# Nanobody substitutions at the surface of RuvC

The target is bacterial RuvC, an endonuclease that resolves Holliday junctions. The site is a largely helical surface bordered by loops and strands.

Target sequence: MTAPAELVLGIDPGTARTGYGLVQHTASGGLRMVAYGVIETEAGQPMGERLLRLESELEALLAEHRPAGAGVERLYFDRNVSSALTVGQARGVVLLMLARHAIPMTEYTPREVKQAVVGYGGADKKQMQAMVRLLLEMDHEPRPDDAADALAIAICHAHASRTRQRLQEAG

Starting nanobody (VHH): QVQLQESGGGLVQPGGSLRLSCAASGSILRIYSIGWYRQPPGKQREWVATIAVSGNTLYADSVKGRFAISRDNAKNTVYLQMNDLKPEDTAVYYCNAPLSKGGSWGQGTQVTVSS

Predicted structure:
Amino acid sequence: MTAPAELVLGIDPGTARTGYGLVQHTASGGLRMVAYGVIETEAGQPMGERLLRLESELEALLAEHRPAGAGVERLYFDRNVSSALTVGQARGVVLLMLARHAIPMTEYTPREVKQAVVGYGGADKKQMQAMVRLLLEMDHEPRPDDAADALAIAICHAHASRTRQRLQEAG
Amino acid sequence: QVQLQESGGGLVQPGGSLRLSCAASGSILRIYSIGWYRQPPGKQREWVATIAVSGNTLYADSVKGRFAISRDNAKNTVYLQMNDLKPEDTAVYYCNAPLSKGGSWGQGTQVTVSS
Repeated sequence: MTAPAELVLGIDPGTARTGYGLVQHTASGGLRMVAYGVIETEAGQPMGERLLRLESELEALLAEHRPAGAGVERLYFDRNVSSALTVGQARGVVLLMLARHAIPMTEYTPREVKQAVVGYGGADKKQMQAMVRLLLEMDHEPRPDDAADALAIAICHAHASRTRQRLQEAG
Repeated sequence: QVQLQESGGGLVQPGGSLRLSCAASGSILRIYSIGWYRQPPGKQREWVATIAVSGNTLYADSVKGRFAISRDNAKNTVYLQMNDLKPEDTAVYYCNAPLSKGGSWGQGTQVTVSS
């Protein structure tokens, strides 16, 4: 008898490219990938039009899959201030859409995602992609990188929600 | 509570072998992947190998071909077979599931490789 599947969304926001990944717990206890990809916008369009495209694509995604929860990467200001500002704009749309659909969300730092997927915060991109393939039992490492990053966020959130469930059941 | 208990460490000469055990409680191995990690003296903890629920494995480059991770579901135990041990493999070894944060790490098992 199979356990009910809980579908979890991971999102890696960006104005040009926003990665998304959908994973669920399997009856055997592991995880499986349901869908993943990248929402792209044209670099030459005004920012407002690009954000409207992101909103439109997110609406379709959320209406179709109706995930029970979402993980979103927290903004990290370590290197590129101007990149951080444009990511912040895309992130705002993502947060708005999750709230509109009443989807609870948790923010994760890049270090937290790496810790949850590989077991330490200093994992490089190759290690992350290999582990995502392993954990989701995929035939190939996911491509492109933005989608792979989003799947990693989804794995992180799926594990965190399973831990929360187990603690509540124990207590 | 998630409980994983490491054992099997010891002192061994370079080129020698050890097998570490990670005993799990309850249904952890059926639900979660299990990883081995190590903390060399004075350094941060680093990932060594992982075995997924499916039985598929992945290794850090530094141990490929020398270490083998395996699982025995009947004994609810994950093993790390370490061959051709080198002084740089000296560390405290831990097993863990990806859900375990901060306070879930055990005491580990010491592996010392020296002449």

All structures and outcomes are computed rather than measured, so every statement about binding is a prediction from a modeled interface. Residues are numbered sequentially along each chain, not by an antibody scheme. Each mutant is compared with the parent sequence, the best design up to that point.

## 1. S33N

Binder Ser33, in CDR1, only grazes target Leu135. The S33N variant is predicted to gain affinity and becomes the parent sequence.

Asn33 also just grazes Leu135, but the pose shifts. Binder Asp61 forms a salt bridge with target Lys126, binder Leu58 and Pro98 reach target Leu134 and Gly119, respectively, and binder Tyr32 leaves target Arg162. The gain probably reflects this repositioning.

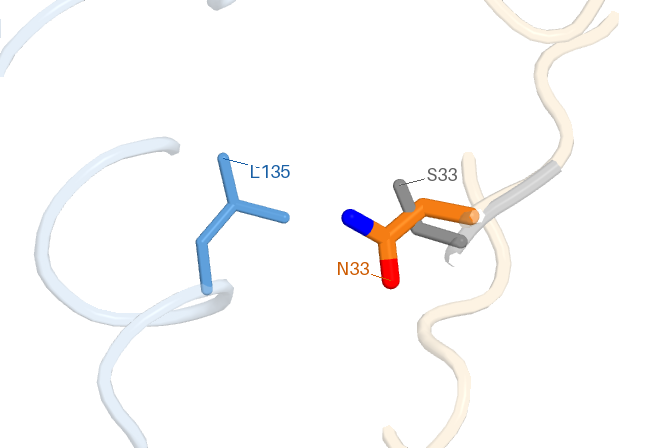
S33N beside target Leu135, with the old side chain gray, the new one orange and target residues blue. Only one of the repeated predictions is pictured each time, with dashes for its possible hydrogen bonds; the text counts only contacts that most of the models share.

## 2. K101R

Binder Lys101, in CDR3, rests against target Thr163. K101R is predicted to bind about as well as the parent sequence and is not retained.

Arginine keeps the positive charge and adds contact with target Leu167, while binder Leu58 loses target Leu134. These small changes may offset each other.

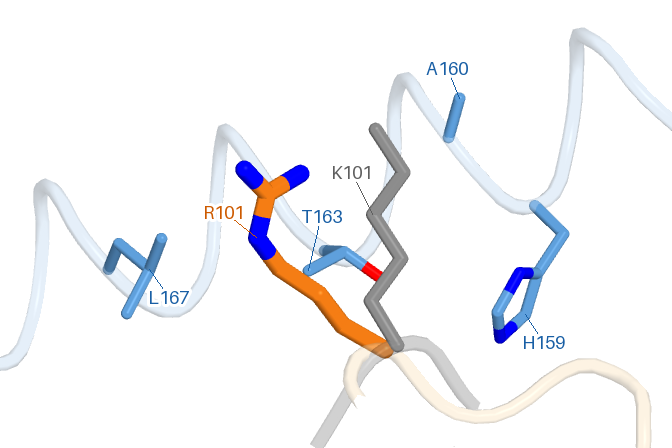
K101R with target His159, Ala160, Thr163 and Leu167.

## 3. S100F

Binder Ser100, in CDR3, has no stable contact with the target. For S100F, the prediction is unaffected binding, and the parent sequence stands.

Phe100 finds no lasting partner either, and binder Leu58 loses target Leu134. An aromatic ring presumably offers little without a surface to cover.

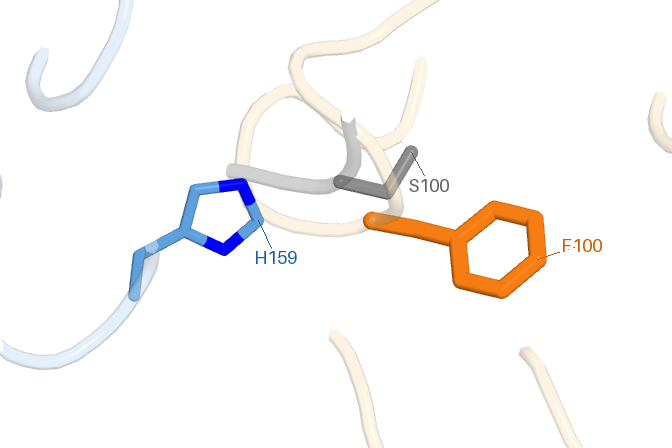
S100F near target His159.

## 4. Y32F+A52I+L99N+S100F

Binder Tyr32 skims target Thr163, and binder Ala52, in CDR2, lies against target Leu134. In the binder's CDR3, Leu99 contacts target Ala116 and His159, while Ser100 has no steady partner. The combined variant is predicted to gain affinity, and all four substitutions carry forward.

Phe32 brushes target Arg166, and Ile52 spans target Leu134 and Glu137. Asn99 keeps His159 and makes a backbone hydrogen bond to Thr163, which Phe100 also contacts. Fuller packing at position 52 may contribute, but this mutant cannot apportion the credit.

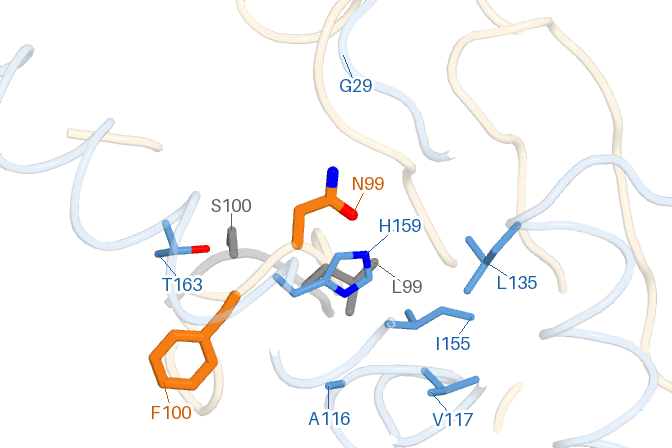
L99N+S100F with target residues including Ala116, His159 and Thr163.

## 5. I52V

Binder Ile52 packs against target Leu134 and Glu137. I52V is predicted to be a weaker binder than the parent sequence, so isoleucine stays.

Valine, one carbon smaller, holds Leu134 but loses Glu137. The extra reach of isoleucine therefore appears useful.

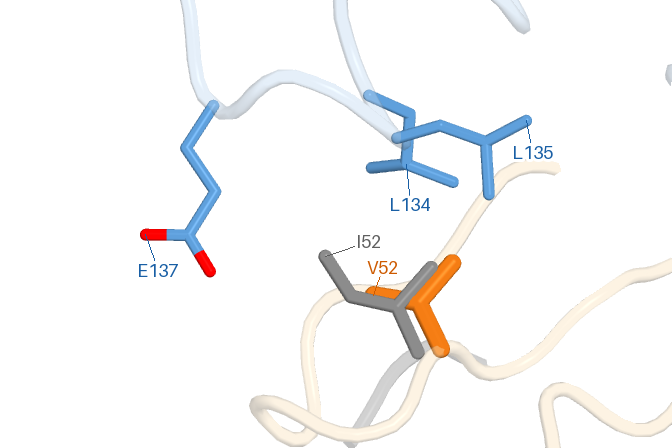
I52V with target Leu134, Leu135 and Glu137.

## 6. V53N

Binder Val53, in CDR2, lightly touches the target loop at Ser28 and Gly29. For V53N, the prediction is greatly improved binding, and this mutant becomes the parent sequence.

Asn53 itself only brushes Ser28. However, binder Phe32 now packs against target Gly29, Gly30 and Leu135, while binder Phe100 leaves target Thr163. Removing the branched valine may let the neighboring binder loops settle more favorably against the target.

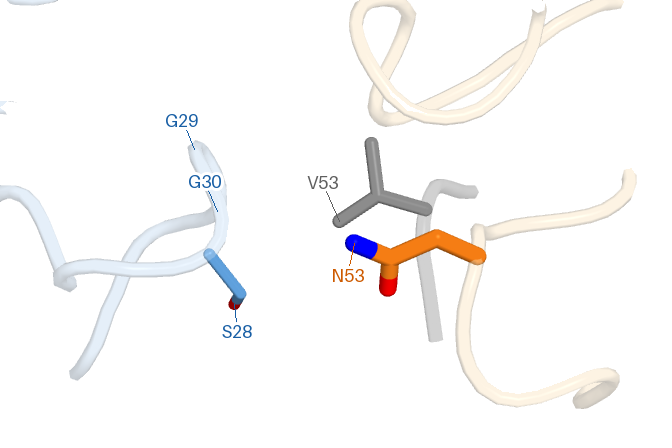
V53N beside target Ser28, Gly29 and Gly30.

## 7. N33S+F100W

In the parent sequence, binder Asn33 contacts target Leu135, and binder Phe100 lies against target Tyr108, Glu112, Cys156 and Ala160. The N33S+F100W variant is predicted to gain affinity and is carried forward, restoring the original serine.

Ser33 barely reaches Leu135, while the larger Trp100 keeps the phenylalanine's partners and adds target His159. Binder Phe32 trades target Gly29 and Leu135 for His25, Leu31 and Ala158, and binder Trp47 loses target Gln127. The reseating of Phe32 may help, but neither substitution is isolated.

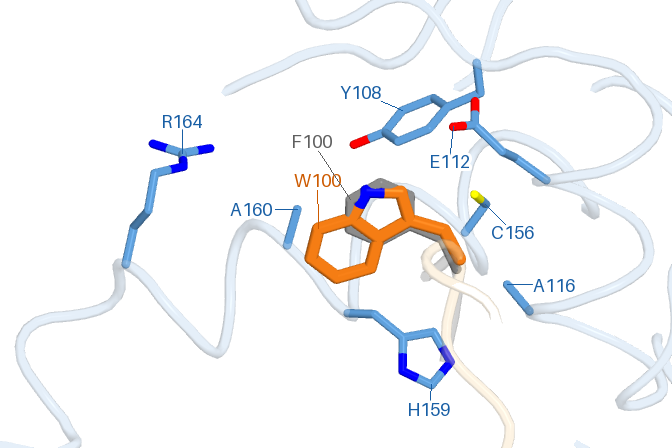
F100W with target residues including Tyr108, Glu112, Cys156, His159 and Ala160.

## 8. P98F

Binder Pro98, in CDR3, sits against target Ala116 and Gly119. P98F is predicted to bind more weakly than the parent sequence and is dropped.

Phe98 contacts target Val117 and Leu135 instead. Binder Phe32 returns to target Gly29 and Leu135, giving up His25, Leu31 and Ala158, and binder Trp47 regains target Gln127. The compact, rigid proline probably suits this close approach better than a bulky ring.

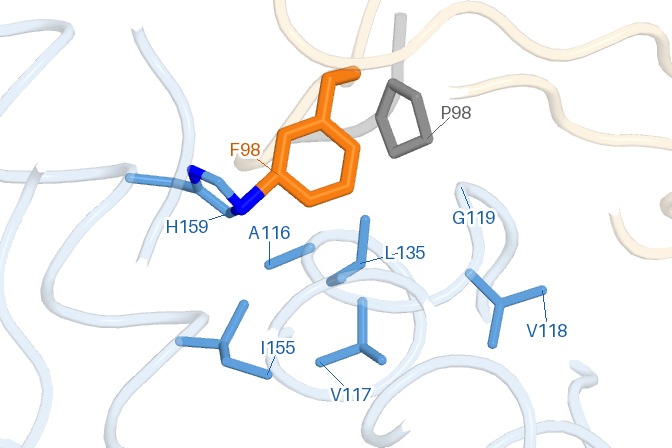
P98F with target residues including Ala116, Val117, Gly119 and Leu135.

## 9. R30S+P98Y+N99V+W100V

The backbone of binder Arg30 hydrogen-bonds to target Arg162. Binder Pro98 contacts target Ala116 and Gly119, binder Asn99 meets target His159, and binder Trp100 covers the target patch around Tyr108 and Cys156. For this combination, the prediction is poorer binding, and the parent sequence stands.

Ser30 lacks the hydrogen bond, Val99 keeps His159, and Val100 has no stable contact. Tyr98 lies along target Val117, Val118, Gly119 and Leu135, while binder Phe32 loses target His25, Ala158 and His159. The resemblance to P98F suggests that bulk at position 98 is partly responsible.

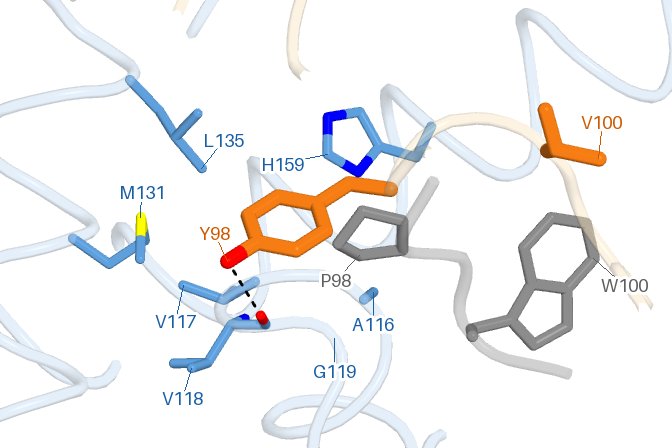
P98Y+W100V with target residues including Val117, Val118, Gly119, Leu135 and His159.

## 10. F32W+I52F+P98A+N99H

Binder Phe32 packs among target His25, Leu31, Ala158, His159 and Arg162, and binder Ile52 against target Leu134, Leu135 and Glu137. Binder Pro98 meets target Ala116 and Gly119, and binder Asn99 meets target His159. This variant is predicted to lose much of its affinity and is discarded.

The model cannot place it reliably, so no new contacts can be assigned. Crowding by the larger rings or loss of proline's rigidity is plausible, but unproven.

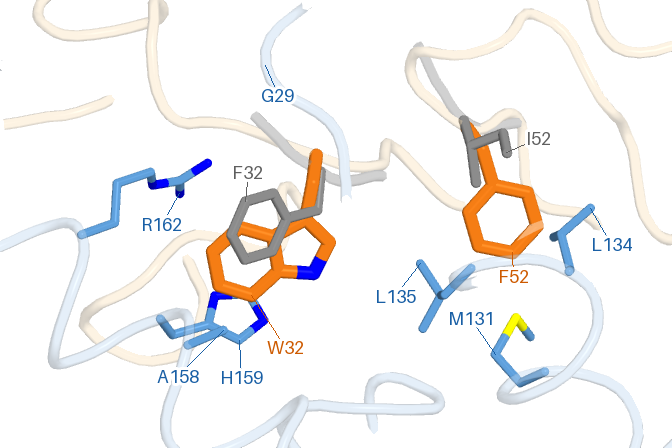
F32W+I52F laid onto the parent sequence's pose, with target residues including Leu134, Leu135, His159 and Arg162.

## 11. W100A

Binder Trp100 covers target Tyr108, Glu112, Cys156, His159 and Ala160. W100A is predicted to be about as effective a binder as the parent sequence, which is kept.

Ala100 retains only Tyr108, but binder Asn99 gains a backbone-to-backbone hydrogen bond with target Ala116. Either this bond compensates or the ring contributes less than its footprint suggests. The gain from N33S+F100W thus cannot simply be credited to tryptophan's size.

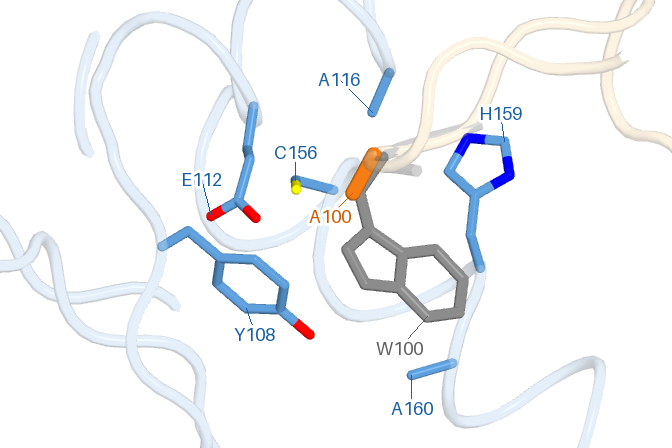
W100A with target Tyr108, Glu112, Ala116, Cys156, His159 and Ala160.

## 12. F32L+S33R+N53S+W100R

Binder Phe32 sits between target Leu31 and the helix bearing His159, and binder Ser33 grazes target Leu135. Binder Asn53 now hydrogen-bonds to the backbone of target Gly29, and binder Trp100 covers the target's Tyr108 patch. For this combination, the prediction is far poorer binding, and it is not retained.

The pose shifts. Arg33 contacts Leu135 and hydrogen-bonds to the backbone of target Ala116 and Val117, while Leu32 meets target Gly30, Leu31 and Leu135. Ser53 and Arg100 have no steady contacts, and binder Ile52 loses Leu135. A long, charged side chain at position 33 may displace the binder, although its effect is not isolated.

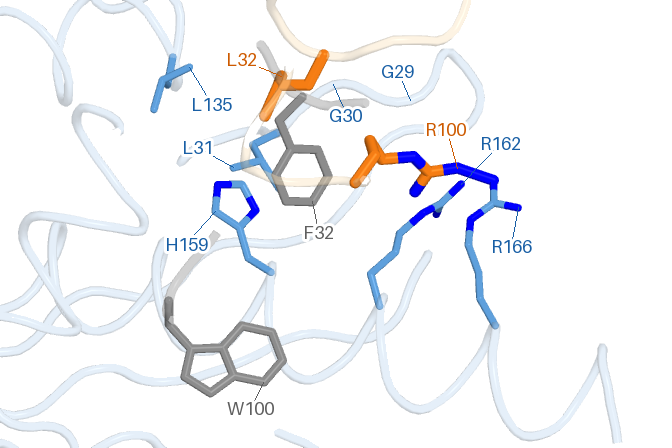
F32L+W100R with target residues including Gly30, Leu31, Leu135 and His159.

## 13. N53P

Binder Asn53 hydrogen-bonds to the backbone of target Gly29. The N53P variant is predicted to keep about the same affinity and does not replace the parent sequence.

Proline cannot donate that bond but packs against target Gly29 and Gly30. Asparagine and proline are both common in turns, so loop shape may explain their advantage over valine better than polarity does.

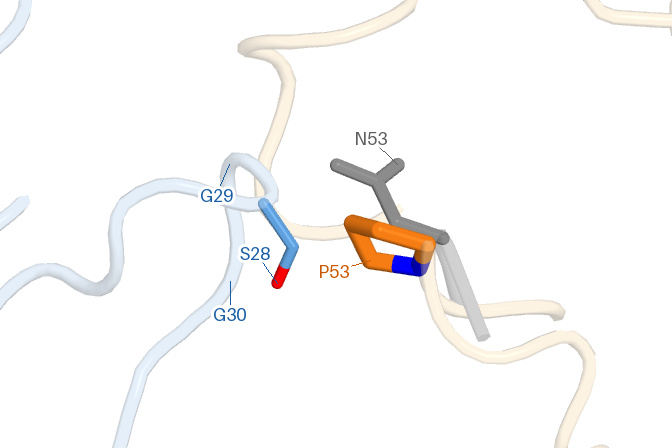
N53P beside target Ser28, Gly29 and Gly30.

## 14. F32L

Binder Phe32 contacts target His25, Leu31, Ala158, His159 and Arg162. F32L is predicted to bind about as well as the parent sequence, which stays unchanged.

Leu32 keeps Leu31 and His159 and adds target Gly30 and Leu135, while binder Asn53 gains a hydrogen bond to the backbone of target Ser28. An aromatic ring appears unnecessary here, and F32L alone does not explain the predicted loss in mutant 12.

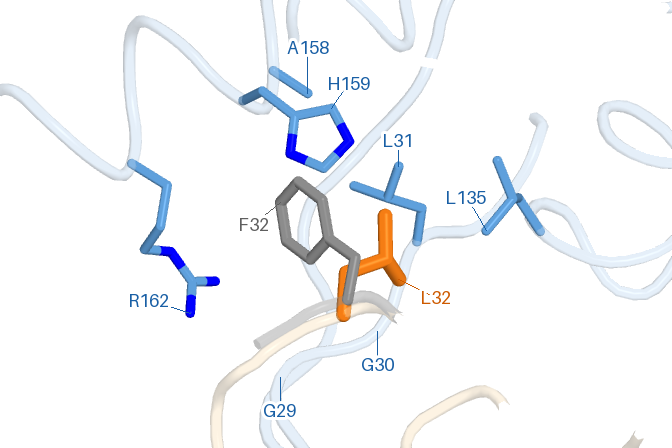
F32L with target residues including Gly30, Leu31, Leu135 and His159.

## 15. I52A+N53V+N99F+W100L

Binder Ile52 contacts target Leu134, Leu135 and Glu137, and binder Asn53 bonds to target Gly29. Binder Asn99 meets target His159, and binder Trp100 covers the target's Tyr108 patch. For this combination, the prediction is much poorer binding, and the parent sequence stands.

The pose shifts, with Ala52 keeping only Leu134, Val53 skimming target Ser28 and Gly29, and Leu100 grazing target Thr163. Phe99 packs against target Ala116, Val117, Leu135 and His159 and makes a backbone hydrogen bond to Thr163, but binder Phe32 loses target His25, Leu31 and Ala158. The CDR2 reversions probably contribute, given the results for I52V and V53N.

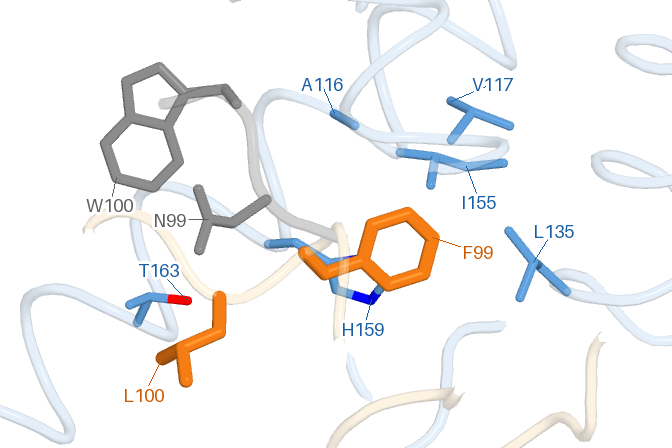
N99F+W100L, with the old binder laid onto the new pose, near target residues including Ala116, Leu135, His159 and Thr163.

## 16. F32T

Binder Phe32 lies between target His25 and Leu31 on one side and Ala158, His159 and Arg162 on the other. The F32T variant is predicted to keep roughly the same affinity and is not adopted.

Thr32 retains Leu31 and hydrogen-bonds to the backbone of target Gly29. Binder Asn53 gains a bond to the backbone of target Ser28, while binder Ile52 loses target Leu135. Polar contacts with the exposed loop backbone seem to offset the lost packing.

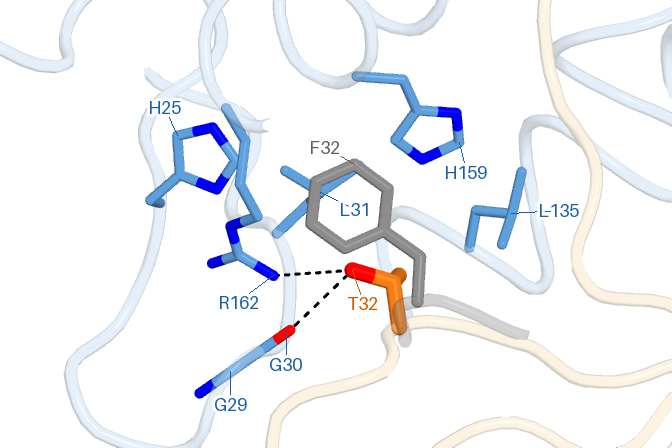
F32T with target residues including His25, Gly29, Leu31 and His159.

## The final design

The best design is mutant 7, which differs from the start by Y32F+A52I+V53N+L99N+S100W. It is predicted to bind far more strongly than the starting nanobody, and its interface is modeled with confidence.

Final sequence: QVQLQESGGGLVQPGGSLRLSCAASGSILRIFSIGWYRQPPGKQREWVATIINSGNTLYADSVKGRFAISRDNAKNTVYLQMNDLKPEDTAVYYCNAPNWKGGSWGQGTQVTVSS

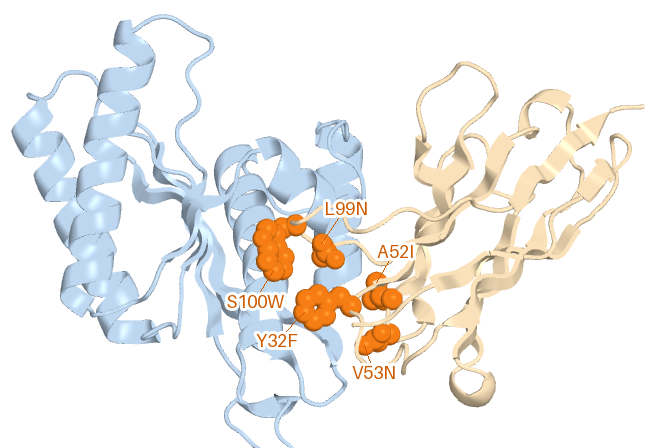
The final complex, with the target pale blue, the binder pale orange and side chains that differ from the start as orange spheres.

## What the predictions favor

The modeled interface centers on the target helix bearing Ala130, Met131, Leu134 and Leu135, which binder Trp47, Thr50, Ile52 and Leu58 cover with largely nonpolar surface. Polar contacts flank it: binder Ser54 and Asn56 bond to target Glu137, binder Tyr37 to the backbone of target Val118, and the backbone of binder Arg30 to target Arg162. These hydrogen-bonding positions are not tested individually.

The clearest predicted preferences in the binder are isoleucine over valine at 52, asparagine or proline over valine at 53, and proline over phenylalanine at 98. Position 32 accepts phenylalanine, leucine or threonine, and position 100 accepts tryptophan or alanine, so broad contact does not make a residue essential. Serine at 33 and asparagine at 99 belong to the best design, though their individual contributions remain uncertain.

The predictions argue against shortening binder residue 52, restoring valine at 53 or placing an aromatic ring at 98. More tentatively, they disfavor arginine at 33 and enlarging positions 32 and 52 together.